Biochemist: The target is a TnsA endonuclease N-terminal domain-containing protein from the Rhizobium/Agrobacterium group: MNPSNAEGHATRDAVRTDGGRFRPFGTVRCSNPPYFRSQLSRDLGCLLDVDDDVVAWSCRPYGMEAALRDIEWEGPPPDFMATYSNGREVYLHVTEDRVDPEVTEAAACRQLWHRFVQASEINAASHRLQNARDLLKYANYRTPLGDRIRLLAALEQEGSASVAECLSVFREIAPMAGLSSLILNRFVAVDLDAGLISPDTVVRVFGS

The starting binder is an antibody Fv: VH: QVQLVQSGAEVKKPGSSVKVSCKASGYNFTSYGMHWVRQAPGQGLEWMGWIYPGNGYTQYNEKFKGRVTITADKSTSTAYMELSSLRSEDTAVYYCARLSPIVSYWGQGTTVTVSS VL: DIQMTQSPSSLSASVGDRVTITCKASQNIDSFLAWYQQKPGKAPKSLISSAKILQSGVPSRFSGSGSGTDFTLTISSLQPEDFATYFCQQFYDTPYTFGQGTKVEIK

In silico complex, binder last:
Amino acid sequence: MNPSNAEGHATRDAVRTDGGRFRPFGTVRCSNPPYFRSQLSRDLGCLLDVDDDVVAWSCRPYGMEAALRDIEWEGPPPDFMATYSNGREVYLHVTEDRVDPEVTEAAACRQLWHRFVQASEINAASHRLQNARDLLKYANYRTPLGDRIRLLAALEQEGSASVAECLSVFREIAPMAGLSSLILNRFVAVDLDAGLISPDTVVRVFGS
Amino acid sequence: QVQLVQSGAEVKKPGSSVKVSCKASGYNFTSYGMHWVRQAPGQGLEWMGWIYPGNGYTQYNEKFKGRVTITADKSTSTAYMELSSLRSEDTAVYYCARLSPIVSYWGQGTTVTVSS
Amino acid sequence: DIQMTQSPSSLSASVGDRVTITCKASQNIDSFLAWYQQKPGKAPKSLISSAKILQSGVPSRFSGSGSGTDFTLTISSLQPEDFATYFCQQFYDTPYTFGQGTKVEIK
Repeated sequence: MNPSNAEGHATRDAVRTDGGRFRPFGTVRCSNPPYFRSQLSRDLGCLLDVDDDVVAWSCRPYGMEAALRDIEWEGPPPDFMATYSNGREVYLHVTEDRVDPEVTEAAACRQLWHRFVQASEINAASHRLQNARDLLKYANYRTPLGDRIRLLAALEQEGSASVAECLSVFREIAPMAGLSSLILNRFVAVDLDAGLISPDTVVRVFGS
Repeated sequence: QVQLVQSGAEVKKPGSSVKVSCKASGYNFTSYGMHWVRQAPGQGLEWMGWIYPGNGYTQYNEKFKGRVTITADKSTSTAYMELSSLRSEDTAVYYCARLSPIVSYWGQGTTVTVSS
Repeated sequence: DIQMTQSPSSLSASVGDRVTITCKASQNIDSFLAWYQQKPGKAPKSLISSAKILQSGVPSRFSGSGSGTDFTLTISSLQPEDFATYFCQQFYDTPYTFGQGTKVEIK
């Protein structure tokens, strides 16, 4: 579904077309080409990528067409489908404030999981969201094996280390790109909620 | 139409490994989880683990952790389950399955017999 | 792990009988339960999903009910082709688990 299907006219003065075109900084678990119809949906995409329970997610998913037809839904289609570690596949609508329970009920009648995600829920995760945005700038980096082995060995020996200490381990990649890639790919973990990532932030082996 | 076609029956010695294949067709292989379930003779079904083929994410039943490896080849739409250090208790029919709240699809099963 | 307790383990019935099979989960699984039919030498076949939803091509004599922890599969008038083993399965959380099965035999 394209919410910007309103009539538009391409002009020489594209200045009035603001940042309404919403592009990811990067993604690590989006299974198809990223597409966001709002900044809010892009923010949820960031949160999905750092949600330890999310295995993968996709934009503009197929599958709810019949359920939406059953209730003659005139709003947008689901923004995402997320696959969780418990095997569940959940369709997600991003919304500012409006919740339309008939959509979720129509999905349930078709044996589909569905929920709305409101702006208040997304914005309540403010440190997590900003940390996710910062990390995802490095989504396309691949930490070399030698650097990964060195860091994981140090963390297994010491139990934990600060970000500052972890950065000194990298020899083959820019350290912040290397560390961010290991966090995004769930080799190591930091607390994303307590505050913004800083040199003092504690790093542990993922799942420890 | 969704089809899951598995490799043929195997006879194995204790201590060896077996690798069962499951070729999927009729749906987007990389977008849905693939599960492995076994059934020993005269017994119920036992979930072994699953893979998300799009990114290789796996989760295993703790009972089999250390002995089971589930993989996927996106280019051939084929999932694999390898069970190592085989014991006589591993004699069973092994199924691949796309398990879903809407509909589940099952392979035809692969009989693995472990005997000395 | 979520334990699925199925009863009875076997039953004998005549064509035309009403058959009831129960499945109890060790914790709340909402409606995330499936019922399967399995005949000897064959893979399980989906009958019921989401506790109550009849799968395409499954005769209307099959029905499912329940939510939370207690679930029931009912065959309203048993037919010769219904002699098989029936399993419930939860897909609320991993590891996915199955009932031990109920073998329905001709009396």

Where do they meet?

Structural biologist: At target strands carrying Val55, Ala56, Thr83, Gly87 to Glu89 and Trp113, and loops carrying Ser85, Asn86 and Gln111. The structures and binding effects are predictions, not measurements, and may be mistaken. Numbering is sequential along each chain, and residues without a VH or VL label belong to the target.

VH Trp50, VH Tyr52 and VH Tyr57 cover the patch around Val55, while VH Tyr32 rests on Glu89. VL CDR3 meets Asn86 and Arg88, VL Phe32 lies against Trp113, and both VH Ile102 and VL Ile53 reach Gln111.

Biochemist: Each step is compared with the best design so far, the reference. What about VH Tyr57Ser with VL Ile53Phe, one in each CDR2?

Structural biologist: The pair is expected to hurt badly. VH Tyr57 covers Val55 and VL Ile53 touches Gln111, but the variant cannot be placed reliably on the target. Serine may leave the valine uncovered, or phenylalanine may crowd its neighbours; the two effects cannot be separated. The starting design remains the reference.

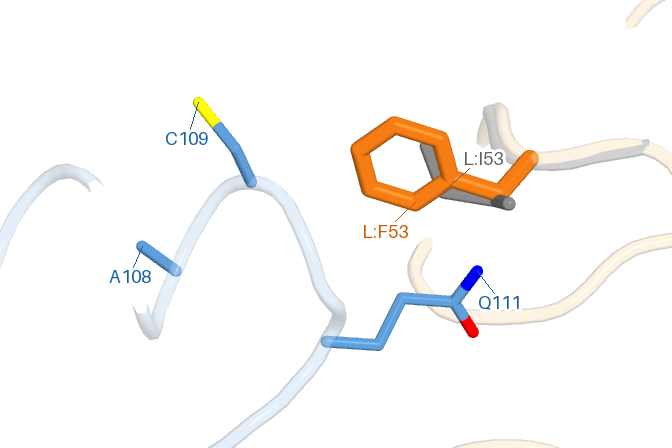
VL Ile53Phe overlaid on the earlier pose near Ala108, Cys109 and Gln111, with the old side chain gray, the new one orange and target residues blue. Throughout, dashed lines are the polar contacts of just the one model drawn; the description keeps to bonds found in a majority of the models.

Biochemist: And VH Ser31Pro with VH Gly33Glu, in CDR1?

Structural biologist: They are strongly disfavored by the calculation and are dropped. Both original residues only graze Glu89, and no dependable binding mode emerges afterwards. A new carboxylate near Glu89 could be repelled, and proline could distort the loop.

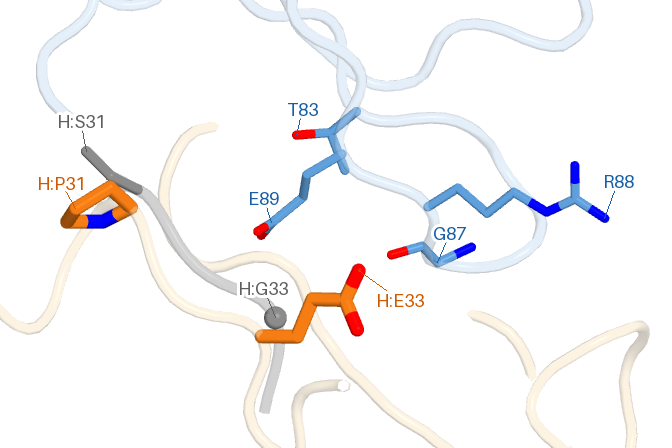
VH Ser31Pro and VH Gly33Glu overlaid on the earlier pose, beside Thr83, Gly87, Arg88 and Glu89.

Biochemist: What does VL Tyr96Lys, in CDR3, do alone?

Structural biologist: It is expected to reduce affinity sharply, so the tyrosine stays. VL Tyr96 hydrogen-bonds to the backbone of Asn86, whereas with lysine the whole docking becomes uncertain. The rigid ring probably positions its hydroxyl in a way that a flexible, charged side chain cannot imitate.

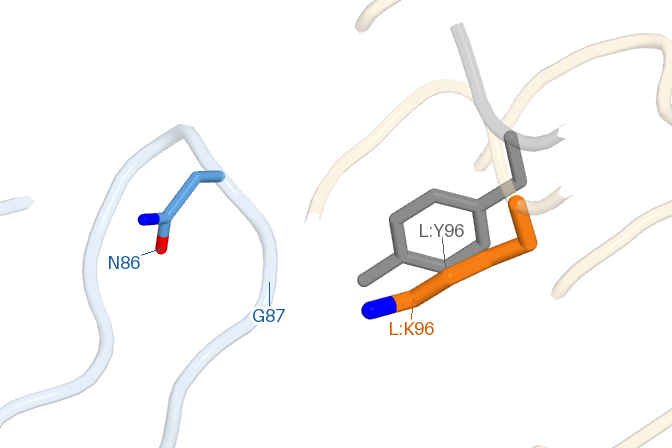
VL Tyr96Lys beside Asn86 and Gly87.

Biochemist: How about VH Tyr52Leu in CDR2 with VH Pro101Asn in CDR3?

Structural biologist: That step is predicted to be beneficial and becomes the reference. VH Tyr52 spans Val55, Ala56 and Thr83, and leucine keeps only Thr83. However, where VH Pro101 merely brushes Gln111, asparagine hydrogen-bonds to the backbone of Glu89. Elsewhere, VH Ser100 gains a hydrogen bond to Glu89, VL Ser49 meets Gln111 and VL Ile53 reaches Cys109. An amide suits exposed strand backbone, which may explain the gain, though neither substitution is seen alone.

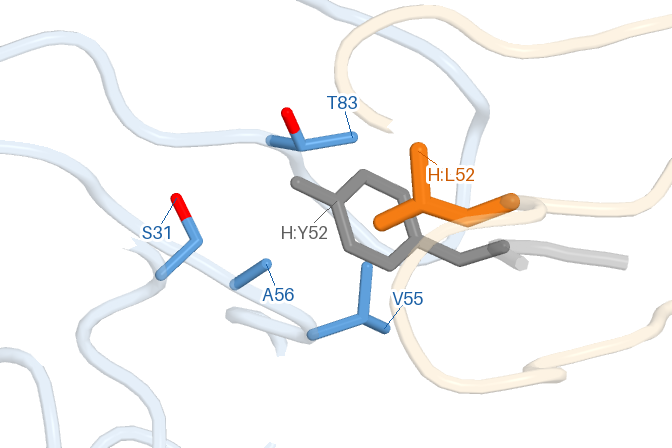
VH Tyr52Leu with target Ser31, Val55, Ala56 and Thr83.

Biochemist: From there, what about VH Gly33Asp with VL Ile53Gly?

Structural biologist: They are predicted to be highly deleterious, and neither is kept. In the reference, VH Gly33 sits at the fringe of Glu89 and VL Ile53 lies against Cys109 and Gln111; the variant has no trustworthy placement. Aspartate, like glutamate earlier, may bring unwanted bulk and charge near Glu89, but losing the isoleucine side chain could matter as much.

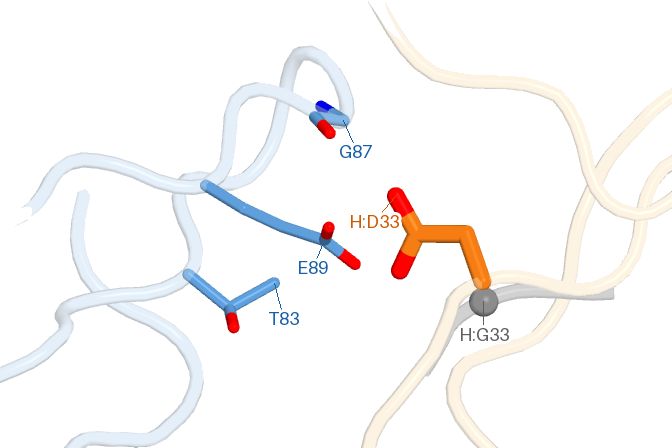
VH Gly33Asp overlaid on the earlier pose, near Thr83, Gly87 and Glu89.

Biochemist: What happens with VH Ile102Pro, in CDR3?

Structural biologist: It is expected to enhance affinity and is carried forward. Proline keeps the contact that isoleucine makes with Leu112. The additions lie elsewhere: VH Tyr32 hydrogen-bonds to target Tyr91, and VL Phe91 settles against Trp113. Because proline restricts the backbone, a plausible reading is that the loop seats the Fv a little differently.

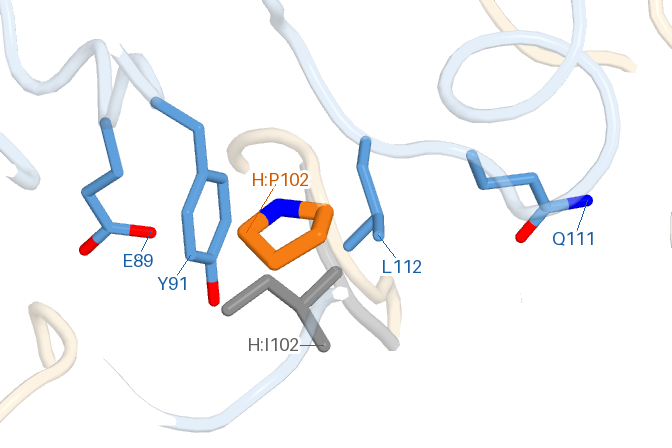
VH Ile102Pro with Glu89, Tyr91, Gln111 and Leu112.

Biochemist: And VH Leu52Lys together with VL Thr94Ser, in VL CDR3?

Structural biologist: The calculation strongly disfavors them, leaving the reference unchanged. VH Leu52 rests on Thr83 and VL Thr94 on Asn86, and the new contacts cannot be assigned with confidence. Lysine may put charge where a nonpolar surface fits better, while serine gives up a methyl group that may aid packing.

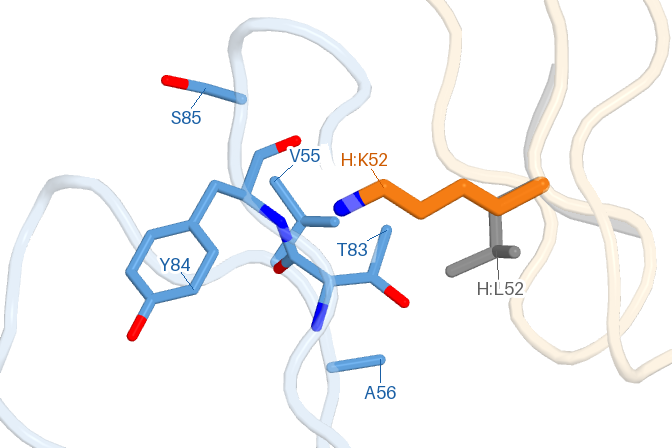
VH Leu52Lys overlaid on the earlier pose, near Val55, Ala56, Thr83 and Ser85.

Biochemist: What about VH Trp50Leu in CDR2 and VL Phe32Glu in CDR1?

Structural biologist: These are expected to reduce affinity greatly and are discarded. VH Trp50 stretches over Thr83, Ser85 and Gly87, and VL Phe32 lies against Arg88 and Trp113. Without those rings, no convincing complex is predicted. Leucine probably covers too little, and glutamate, although it could pair with arginine, offers no flat face to Trp113. Either could be responsible.

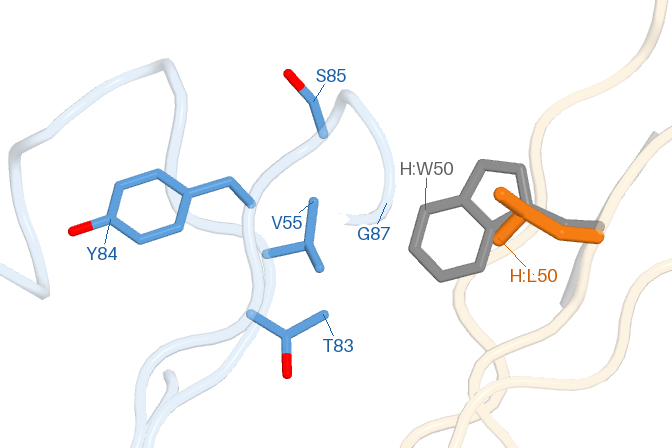
VH Trp50Leu overlaid on the earlier pose, near Val55, Thr83, Ser85 and Gly87.

Biochemist: Suppose VH Leu52Ser, VH Gln59Leu and VL Gln55Glu, all in CDR2 loops, come with VL Tyr96Lys?

Structural biologist: The set is expected to hurt severely, so the reference holds. There, VH Leu52 touches Thr83, VH Gln59 skims Ser85, VL Gln55 hydrogen-bonds to Gln111, and VL Tyr96 both bonds to and leans on Asn86. The variant's arrangement is unresolved. VL Tyr96Lys, already disfavored alone, may suffice to explain this, so we learn little about the others.

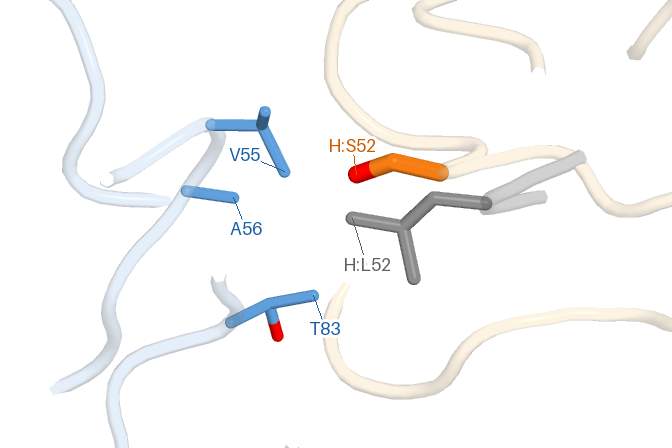
VH Leu52Ser beside Val55, Ala56 and Thr83.

Biochemist: How do VH Tyr32Leu in CDR1, VH Ser100Pro and VH Pro102Ser in CDR3, and VL Ile53Leu fare together?

Structural biologist: They are favored by the calculation and form the new reference. VH Leu32 still rests on Glu89 but loses the tyrosine's hydrogen bond to target Tyr91. VH Pro100 gives up the serine's bond to Glu89 and only grazes Gly87. In exchange, VH Arg98 forms a salt bridge with Glu89, and VH Asn101 packs against that glutamate too. VH Ser102 trades the proline's Leu112 contact for a backbone-to-backbone hydrogen bond with Gln111, while VL Leu53 touches Ala108 as the isoleucine does in the preceding reference.

Unlike proline, serine has a backbone NH to donate. Charge pairing and backbone bonding may outweigh the losses, but no single substitution can take the credit.

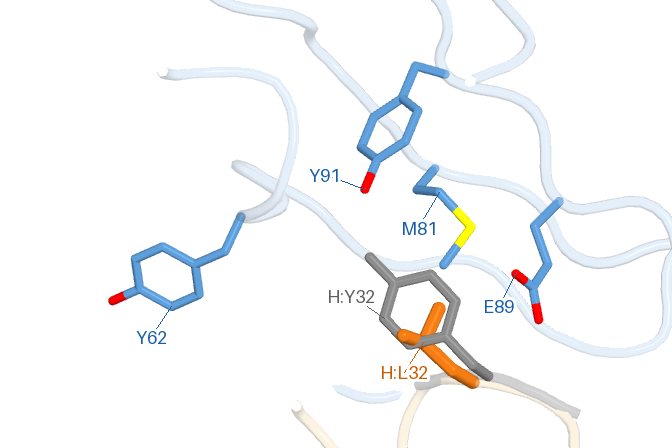
VH Tyr32Leu with Tyr62, Met81, Glu89 and Tyr91.

Biochemist: And VH Tyr57Asp, VH Ser102Ile, VL Phe32Glu and, in VL CDR3, VL Phe91Tyr?

Structural biologist: That combination is predicted to be very deleterious and is not retained. It alters the residues meeting Val55, the Gln111 backbone, Arg88 and Trp113, and yields no reliable docking. The likeliest trouble is acids replacing the rings of VH Tyr57 on Val55 and VL Phe32 on Trp113. Disturbing the VH Ser102 bond or adding a hydroxyl to VL Phe91 beside Trp113 could also contribute.

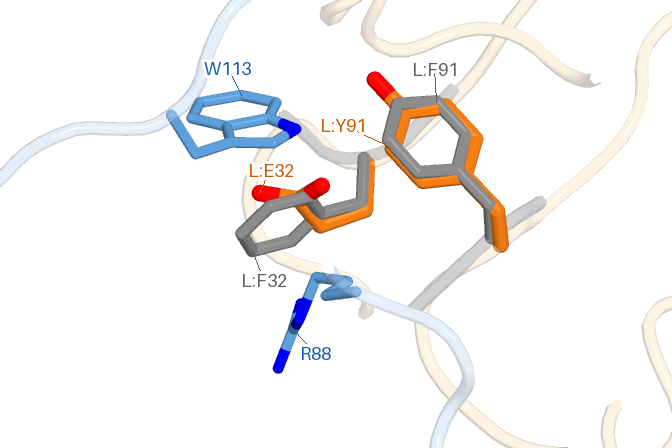
VL Phe32Glu and VL Phe91Tyr overlaid on the earlier pose, beside Arg88 and Trp113.

Biochemist: What does VH Val103Ile do in CDR3?

Structural biologist: It is predicted to be neutral, so valine stays. VH Val103 packs against Gln111 and hydrogen-bonds to it through its own backbone. Isoleucine keeps the packing without that bond. The extra carbon seems tolerated, but the contacts do not explain why the lost bond has no clear cost.

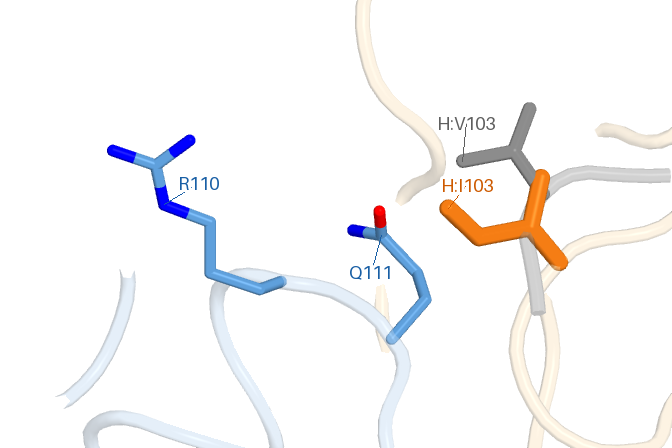
VH Val103Ile beside Arg110 and Gln111.

Biochemist: What about VH Leu32Val, VH Ser104Trp in CDR3, VL Phe32Gly and VL Tyr96Leu?

Structural biologist: They are expected to reduce affinity substantially, and the reference stands. The shorter VH Val32 hardly reaches Glu89, and the VH Arg98 salt bridge disappears. VH Trp104, like serine, only skims Gln111. VL Gly32 makes no lasting contact where phenylalanine covers Arg88 and Trp113, and VL Leu96 loses the hydrogen bond and most of the packing at Asn86. The loss is probably shared among several weakened patches.

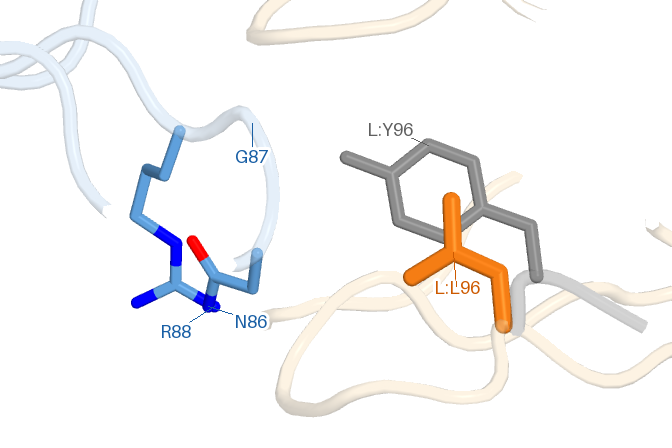
VL Tyr96Leu with Asn86, Gly87 and Arg88.

Biochemist: And VH Asn101Asp by itself?

Structural biologist: It is expected to leave affinity about unchanged, and asparagine is kept. VH Asn101 bonds to the Glu89 backbone and packs against Glu89 and Trp113, whereas aspartate just brushes Gln111. Its side chain cannot donate the same hydrogen bond, so one might anticipate a penalty; the contacts do not account for its absence.

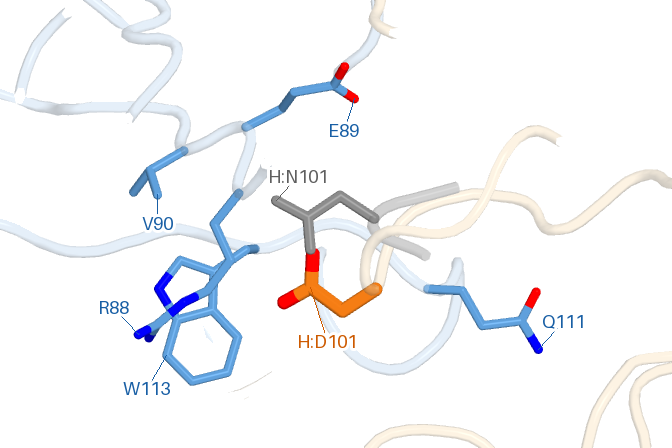
VH Asn101Asp with Arg88, Glu89, Val90, Gln111 and Trp113.

Biochemist: Which design comes out best overall?

Structural biologist: This one, predicted to bind far better than the start: VH: QVQLVQSGAEVKKPGSSVKVSCKASGYNFTSLGMHWVRQAPGQGLEWMGWILPGNGYTQYNEKFKGRVTITADKSTSTAYMELSSLRSEDTAVYYCARLPNSVSYWGQGTTVTVSS VL: DIQMTQSPSSLSASVGDRVTITCKASQNIDSFLAWYQQKPGKAPKSLISSAKLLQSGVPSRFSGSGSGTDFTLTISSLQPEDFATYFCQQFYDTPYTFGQGTKVEIK

It carries VH Tyr32Leu, VH Tyr52Leu, VH Ser100Pro, VH Pro101Asn, VH Ile102Ser and VL Ile53Leu, and its interface is modelled with confidence.

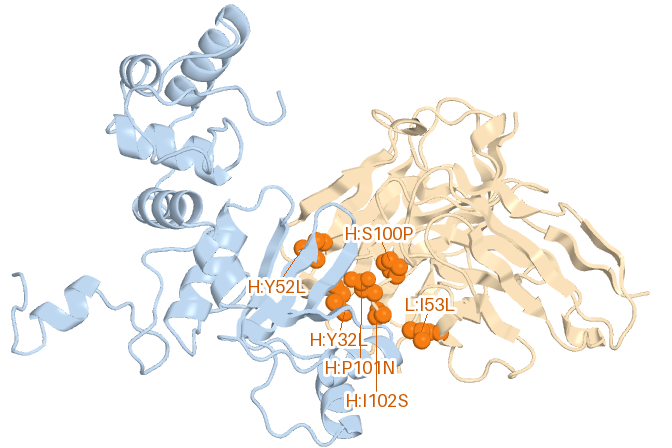
The final complex, with the target pale blue, the binder pale orange and side chains that differ from the start as orange spheres.

Biochemist: So what does this target want from a binder?

Structural biologist: The predictions favor aromatic cover over its strands: VH Trp50 across Thr83 to Gly87, VH Tyr57 on Val55, and VL Phe32 and VL Phe91 against Trp113. VL Tyr96, bonded to the Asn86 backbone, has the clearest individual support. Leucines fit at VH 32, VH 52 and VL 53.

They also favor polar partners for Glu89, through VH Arg98 and the backbone of VH Gly33, and for Gln111, through VL Gln55 and the backbone at VH 102 and VH 103. Every favored step alters VH CDR3, where loop shape may matter more than any one side chain: VH 101 accepts asparagine or aspartate, and VH 103 valine or isoleucine.

They argue against lysine at VL 96 and, less certainly because those substitutions come in groups, against acids at VH 33, lysine or serine at VH 52, and trading the rings at VH 50, VH 57, VL 32 or VL 96 for smaller or charged side chains.